Interviewer: The target is a dehydrogenase from Tepidibacillus: MLSIGEITAREHIYQFLTSMLLKEPTPELIQGLVDTLPYLKEIFAEEVSFDEWDQIIQNYQNGVKTIEELQQDFYDLFFVPTSGRYSPAVESIVIYNKMWGEIEVELANRYEAAQFVPENLDIYTPFKQLGMSDLFGYQLGYMAHLCGMETYSSMDVRGKIQEEELGMLEQHLIPFIAKYRESFDLDAQGTIYRVLIELIQQFIEMDRELILNSGVISYA

The starting minibinder is: SDEEFEEIVEEVMEVLEEKFEEFIENNDDVDEEILKKYEKFLEFYRELLREHRKYFIRSWERNQ

The two are predicted to dock like this:
Amino acid sequence: MLSIGEITAREHIYQFLTSMLLKEPTPELIQGLVDTLPYLKEIFAEEVSFDEWDQIIQNYQNGVKTIEELQQDFYDLFFVPTSGRYSPAVESIVIYNKMWGEIEVELANRYEAAQFVPENLDIYTPFKQLGMSDLFGYQLGYMAHLCGMETYSSMDVRGKIQEEELGMLEQHLIPFIAKYRESFDLDAQGTIYRVLIELIQQFIEMDRELILNSGVISYA
Amino acid sequence: SDEEFEEIVEEVMEVLEEKFEEFIENNDDVDEEILKKYEKFLEFYRELLREHRKYFIRSWERNQ
């Protein structure tokens, strides 16, 4: 059984990852990364190398790298098809080489059933204008929403929420990121997004194990 | 320049059209509803190019 402290920590990490993936870099966003980094290093030091983030942050703080250069990386990876490193983080594109299929409808239905409204997220507006329910960052935001619901739910309801979280991890998040990284690590080299995607993968795998080991689901 | 930007727009739209042609060839369940969504997707990109042209121009300049 997960403690309230564990649930709250999971919620905050999912919120942080969502923000980092779906917000245009600003000085405020980068300061948020800097403020969070010691906590992330404490948790993930054995799983994730933060050296690339440390170098990029230092270059930004010393004026060697501008906020505009960080923003350009965001656009080149997620919005500019001609950048040579365009890597849209959309599940149906990455996994099924298609758009607007059954997966988008499935996720929209899951969000509606849990009263998750992606349009209410404080994120970069063009992601909202695309309106693709299978955007990977929306799925991370949904996980944060589910964690938030656990904090005020009865034990029986928490078990059902954790089944939904596990389903999302096993059916969508983990398969997506495994495939996505096959090309993304090279495309995102030298950007904040390479470490971010590595961190997301390690966290969601840890989260799956944490849920399974909580004993709420007794199939083993 | 405006001439360079129009060239960039054409290149972006050509890439998107090529990717969608590949999508159609590899998927046999593309119907009229999906084609309408594709038209809206292209319209979104024309707006994105206009509102955020500096990022497309900078990306294009790096690749020249």

Designer: Every structure and outcome here is a computed prediction, with no binding measured.

Interviewer: The first step changes binder phenylalanine 41 to tyrosine, phenylalanine 44 to threonine and leucine 48 to glutamine. On the target, Phe41 touches Met99, Trp100, Leu130 and Met132; Phe44 touches Pro126, Gln129 and Leu130; and Leu48 touches Phe79 and Pro126. How does binding shift, if at all?

Designer: Sharply downward, in the prediction. Gln48 keeps its partners, but Tyr41 retains only Trp100 and Leu130, and Thr44 only Gln129. Added polarity probably suits this greasy patch poorly, though no single mutation can be blamed.

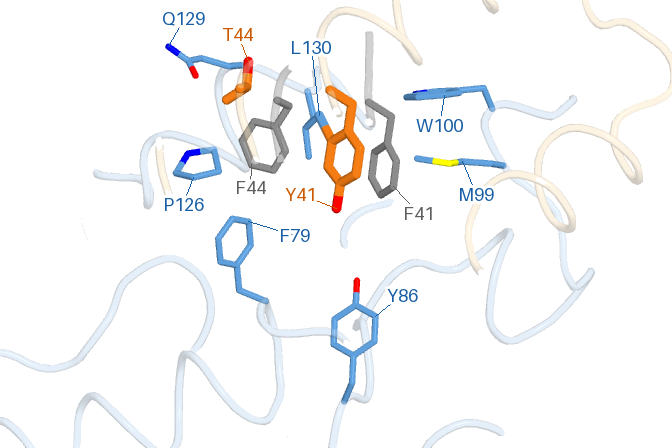
Phenylalanine 41 to tyrosine and phenylalanine 44 to threonine near target Trp100 and Leu130, with old side chains gray, new ones orange and target residues blue. The close-ups each come from a single predicted structure, whose polar contacts are dashed; the text goes by what most predictions agree on, which may be fewer bonds.

Interviewer: Binder Ser59 hydrogen-bonds to target Asp76. Is serine 59 to isoleucine an improvement?

Designer: No, a predicted regression. Isoleucine rests against target Asp76, Val80 and Ser83 without that bond, and binder Asn63 loses its bond to the Ser83 backbone. A branched hydrocarbon may crowd this polar spot.

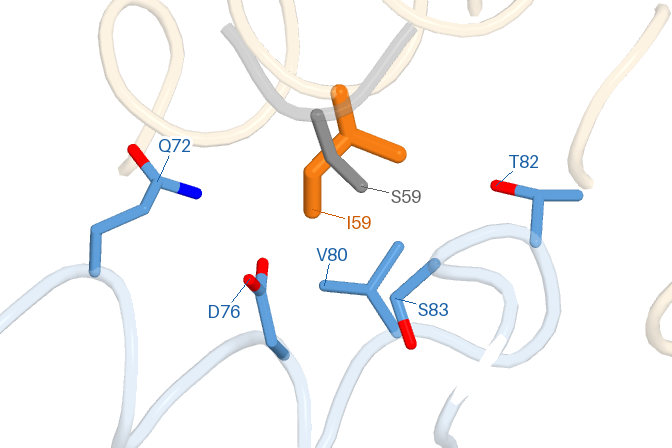
Serine 59 to isoleucine beside target Asp76, Val80 and Ser83.

Interviewer: Binder Phe56 leans on target Val80. Tighter or looser after phenylalanine 56 to alanine?

Designer: Looser, as modelled. Alanine makes no lasting contact, presumably because a methyl group cannot reach the valine.

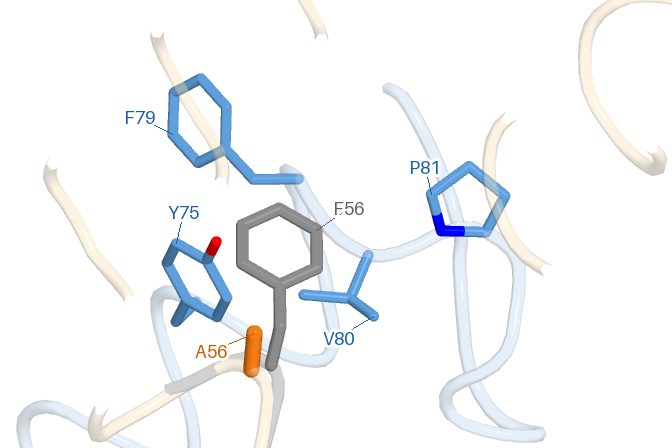
Phenylalanine 56 to alanine near target Phe79 and Val80.

Interviewer: What consequence does phenylalanine 44 to tryptophan have, where the binder meets target Pro126, Gln129 and Leu130?

Designer: Predicted binding becomes much weaker. Tryptophan keeps those partners, reaches target Phe79 and hydrogen-bonds to Gln129. However, binder Tyr45 loses its packing against Phe79 and its bond to target Tyr86, and binder Phe41 leaves target Met132. The larger ring may unsettle its neighbours in this design.

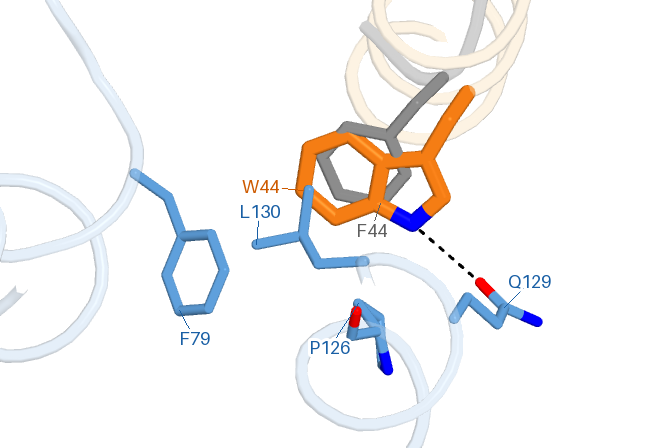
Phenylalanine 44 to tryptophan among target Phe79, Pro126, Gln129 and Leu130.

Interviewer: Next come tyrosine 55 to alanine, arginine 58 to glutamate and arginine 62 to lysine. All three originals touch target Gln72; the tyrosine also contacts target Gln71 and Tyr75, and Arg62 forms a salt bridge with target Asp76. Before I order this, does it hurt binding?

Designer: Yes, predicted binding suffers badly. The binder cannot be placed reliably, so there are no new contacts to interpret. Removing a ring and adding negative charge near an acidic surface are both plausible causes.

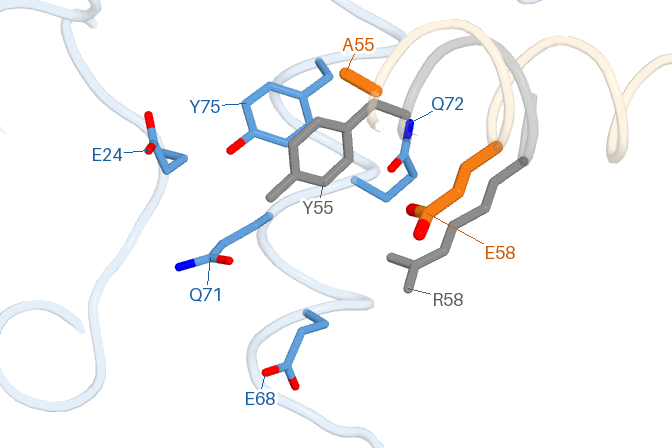
Tyrosine 55 to alanine and arginine 58 to glutamate near target Glu68, Gln72 and Tyr75.

Interviewer: Binder Asn26 grazes target Asn97, Lys37 lies against target Trp100, and Leu48 against target Phe79 and Pro126. Up, down or flat for asparagine 26 to isoleucine, lysine 37 to alanine and leucine 48 to glutamine?

Designer: Far down, computationally, again with no trustworthy placement. Both steps containing Gln48 fare badly, suggesting that this site prefers a hydrophobic residue, though neither isolates it.

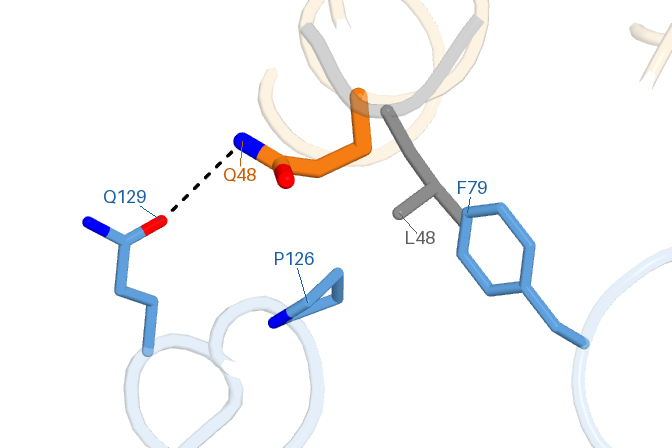
Leucine 48 to glutamine beside target Phe79 and Pro126.

Interviewer: How does binding shift with tyrosine 55 to glutamine, phenylalanine 56 to tyrosine and arginine 62 to serine? Between them, the originals cover target Gln71, Gln72, Tyr75, Asp76 and Val80.

Designer: It is predicted to fall steeply, so the starting design remains the incumbent. Binder Tyr56 keeps Val80 and adds target Phe79, but Gln55 loses Gln71, and Ser62 has no lasting partner. Giving up aromatic packing and the Asp76 salt bridge together probably costs more than is gained.

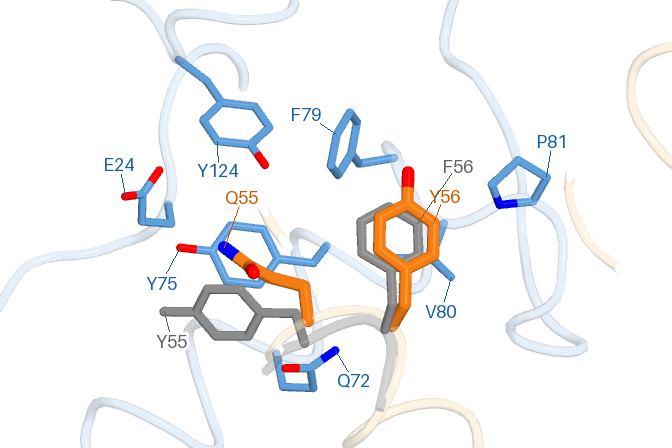
Tyrosine 55 to glutamine and phenylalanine 56 to tyrosine near target Gln72, Tyr75 and Val80.

Interviewer: Binder Lys19 has no stable contact, Phe23 touches target Lys98, and Tyr55 hydrogen-bonds to target Gln71 while lying along Gln72 and Tyr75. Do lysine 19 to methionine, phenylalanine 23 to methionine and tyrosine 55 to phenylalanine improve binding?

Designer: Yes, a predicted improvement, and all three enter the incumbent. Met19 reaches target Tyr86. Met23 nestles against target Ile93, Asn97, Lys98 and Met99, with a backbone-to-backbone hydrogen bond to Met99. Phe55 loses the Gln71 bond but keeps the packing and adds target Glu68. Binder Phe20, Ile24 and Asn27 also gain contacts, so flexible methionines may seat the first helix better, although the credit cannot be divided.

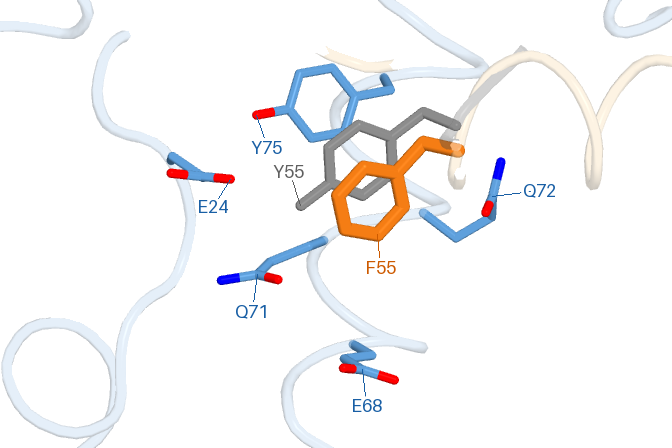
Tyrosine 55 to phenylalanine beside target Glu68, Gln71, Gln72 and Tyr75.

Interviewer: In this incumbent, Phe44 still touches target Pro126, Gln129 and Leu130. Tighter or looser after phenylalanine 44 to tryptophan?

Designer: Looser, by prediction. Tryptophan adds its Gln129 hydrogen bond, but binder Met23 and Asn26 lose bonds to the target backbone, and Ile24 leaves target Trp100. Accommodating the ring may shift the first helix.

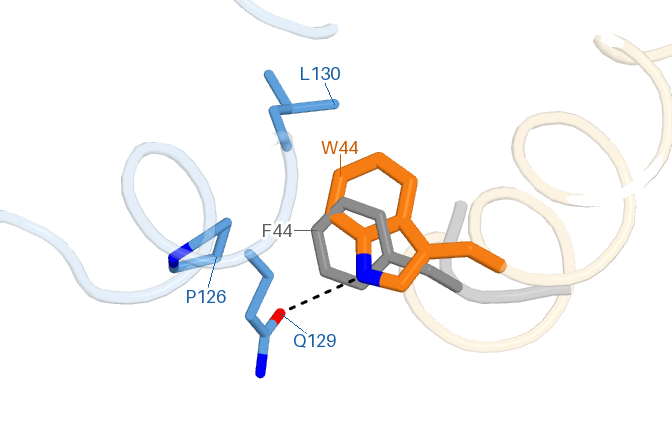
Phenylalanine 44 to tryptophan against target Pro126, Gln129 and Leu130.

Interviewer: Binder Leu16 touches target Pro81, Lys37 touches target Trp100, and Lys54 forms a salt bridge with target Glu68. What follows from leucine 16 to isoleucine, lysine 37 to glutamine and lysine 54 to arginine?

Designer: Expected binding is essentially unchanged, and the incumbent stays. Ile16 and Gln37 keep their partners, while Arg54 only brushes Glu68. That salt bridge seems dispensable.

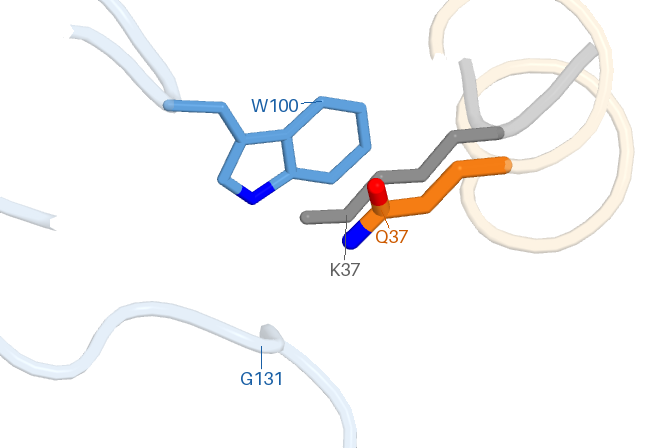
Lysine 37 to glutamine beside target Trp100 and Gly131.

Interviewer: Binder Val12 sits on target Pro81 and Thr82, Asn26 bonds to the backbone of target Asn97, and Arg58 touches target Gln72. Before I order valine 12 to histidine, asparagine 26 to tyrosine and arginine 58 to glutamine, do they hurt?

Designer: Yes, modelled binding suffers greatly. His12 hydrogen-bonds to Thr82 and Gln58 to Gln72, but the histidine leaves Pro81, and Tyr26 merely skims target Asn97 and Lys98. Binder Met23 also loses its backbone bond. The new bonds apparently cannot offset a poorer fit along the first helix.

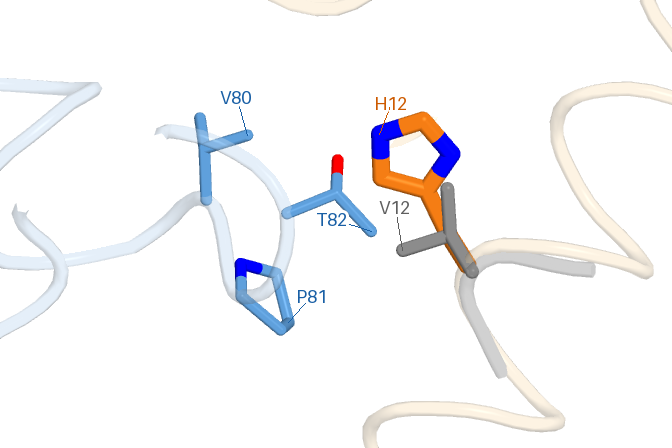
Valine 12 to histidine near target Pro81 and Thr82.

Interviewer: Binder Leu48 contacts target Phe79 and Pro126. Up, down or flat for leucine 48 to phenylalanine?

Designer: Up, in the prediction, and it joins the incumbent. The ring keeps both partners and adds target Tyr75 and Tyr124, probably filling an aromatic pocket more completely. This mutation comes alone, so it earns the credit, even though some contacts elsewhere disappear, including binder Met23's backbone bond.

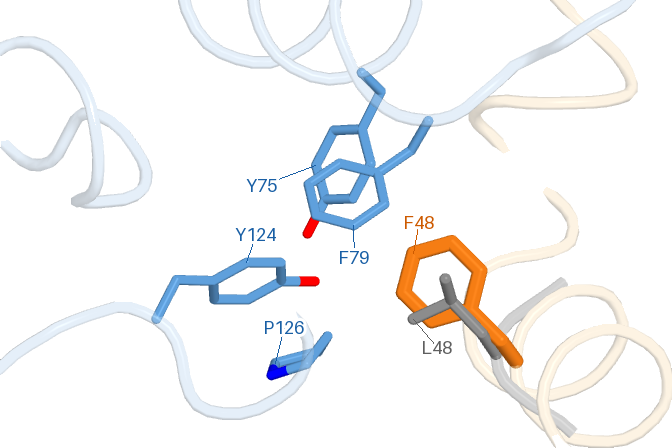
Leucine 48 to phenylalanine among target Tyr75, Phe79, Tyr124 and Pro126.

Interviewer: Binder Ser59 now hydrogen-bonds to target Gln72 and Asp76 and touches Ser83. How does binding shift with serine 59 to alanine?

Designer: Predicted binding hardly shifts, so serine stays. Alanine keeps only Ser83, whose backbone gains a bond from binder Arg62. Since the hydroxyl seems expendable, isoleucine's earlier trouble more likely reflects bulk.

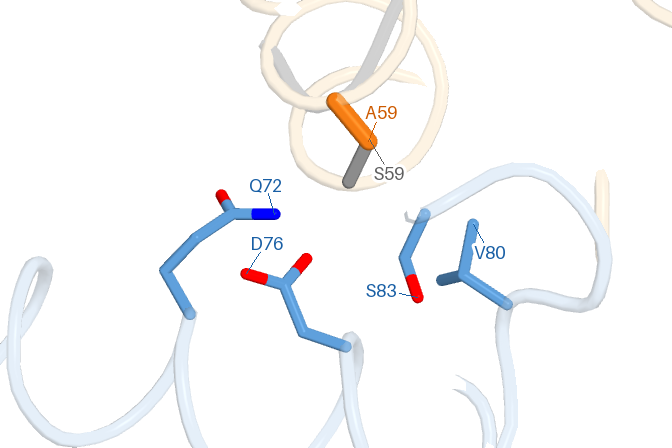
Serine 59 to alanine near target Gln72, Asp76 and Ser83.

Interviewer: Is combining glutamate 11 to alanine, phenylalanine 44 to tryptophan and serine 59 to alanine an improvement? Glu11 grazes target Thr82, and the other two have the partners already described.

Designer: No, computed binding is about the same, and nothing carries forward. Ala11 still grazes Thr82, Trp44 bonds to target Gln129, and Ala59 touches target Ser83. Either this incumbent tolerates tryptophan or the alanines compensate.

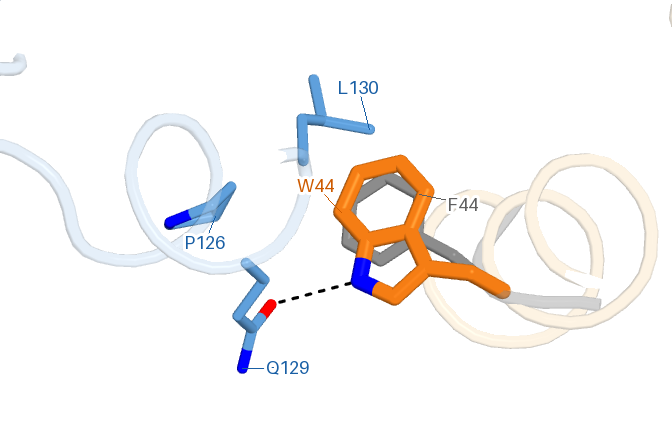
Phenylalanine 44 to tryptophan near target Pro126, Gln129 and Leu130.

Interviewer: Binder Asn26 bonds to the backbone of target Asn97. Tighter or looser after asparagine 26 to glutamate?

Designer: Neither, really, as modelled, so asparagine remains. Glutamate also hydrogen-bonds to Asn97, perhaps making an even exchange. Salt bridges appear elsewhere with target Lys98 and Glu68, while binder Met19 leaves target Tyr86.

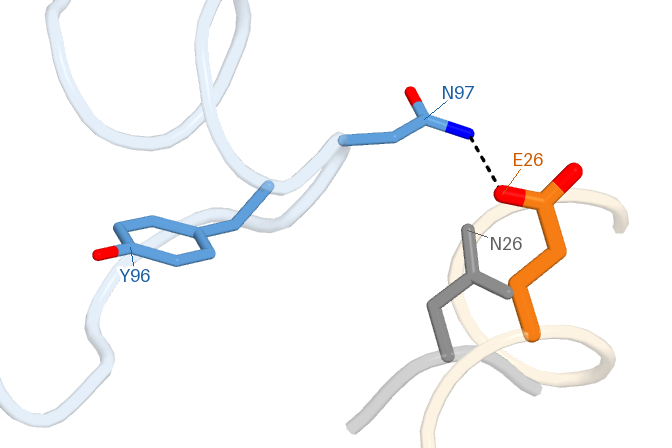
Asparagine 26 to glutamate beside target Tyr96 and Asn97.

Interviewer: Binder Phe20 touches target Met99, Lys37 meets target Trp100, and Ser59 bonds to target Gln72 and Asp76. What is the consequence of phenylalanine 20 to tryptophan, lysine 37 to proline and serine 59 to leucine?

Designer: Much weaker predicted binding. Trp20 spreads across target Met99, Trp100 and Leu130, but Pro37 scarcely reaches Trp100, and Leu59 lies on target Val80 and Ser83 without hydrogen bonds. Proline may disrupt the second helix and leucine may be too large, but their effects cannot be separated.

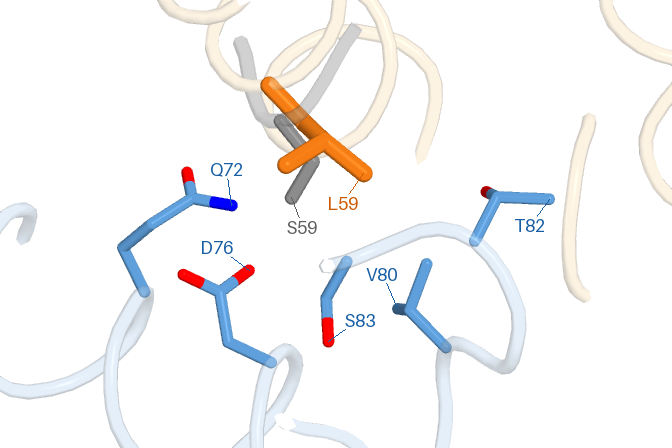
Serine 59 to leucine near target Asp76, Val80 and Ser83.

Interviewer: The incumbent's Phe44 rests on target Pro126, Gln129 and Leu130. Before I order phenylalanine 44 to tryptophan alone, does it hurt?

Designer: No, it is predicted to be essentially neutral, and phenylalanine stays. Tryptophan adds the Gln129 bond while binder Tyr45 loses packing against target Phe79. The earlier penalty fades once binder Phe48 is present, though the contacts do not explain why.

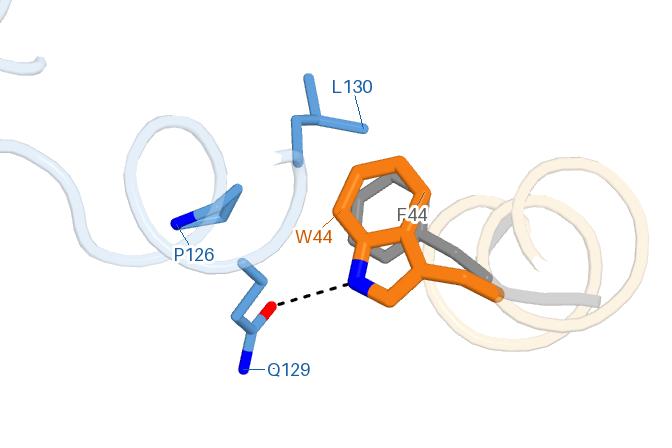
Phenylalanine 44 to tryptophan beside target Pro126, Gln129 and Leu130.

Interviewer: Which design comes out best overall?

Designer: The one carrying Met19, Met23, Phe48 and Phe55, predicted to be far better than the start, with a confidently modelled interface: SDEEFEEIVEEVMEVLEEMFEEMIENNDDVDEEILKKYEKFLEFYREFLREHRKFFIRSWERNQ

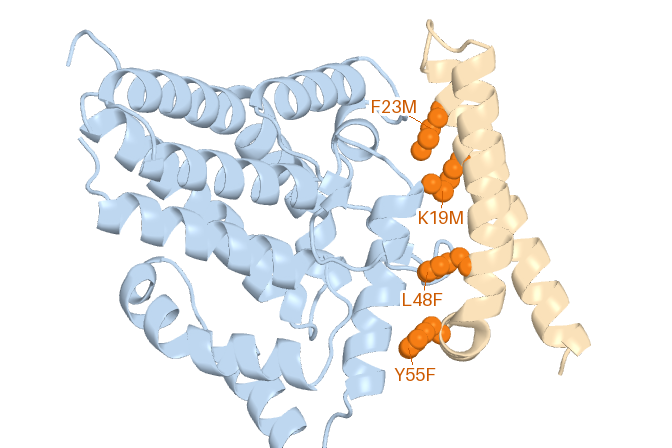
The final complex, with the target pale blue, the binder pale orange and side chains that differ from the start as orange spheres.

Interviewer: What does this target want from a binder?

Designer: The predictions favor an aromatic face on the second helix. Binder Tyr38 and Phe41 cover target Met99 and Trp100; Phe44, Tyr45 and Phe48 cover the patch around target Phe79 and Pro126; and Phe55 and Phe56 meet target Tyr75 and Val80, respectively. Single mutations support the rings at 48 and 56 most directly.

On the first helix, they favor aliphatic residues at 12, 15 and 16 against target Pro81, and flexible methionines at 19 and 23, which are supported only as a group with Phe55. Polar contacts complete the modelled fit, from binder position 26 to target Asn97, His52 to target Tyr124, and Arg62 to target Asp76.

They argue against bulk at 59, polar replacements across the hydrophobic core, stripping 55 and 62 together, and probably proline within a helix. Tryptophan at 44 is neutral at best, so an extra hydrogen bond is not enough reason to enlarge a side chain that already fits.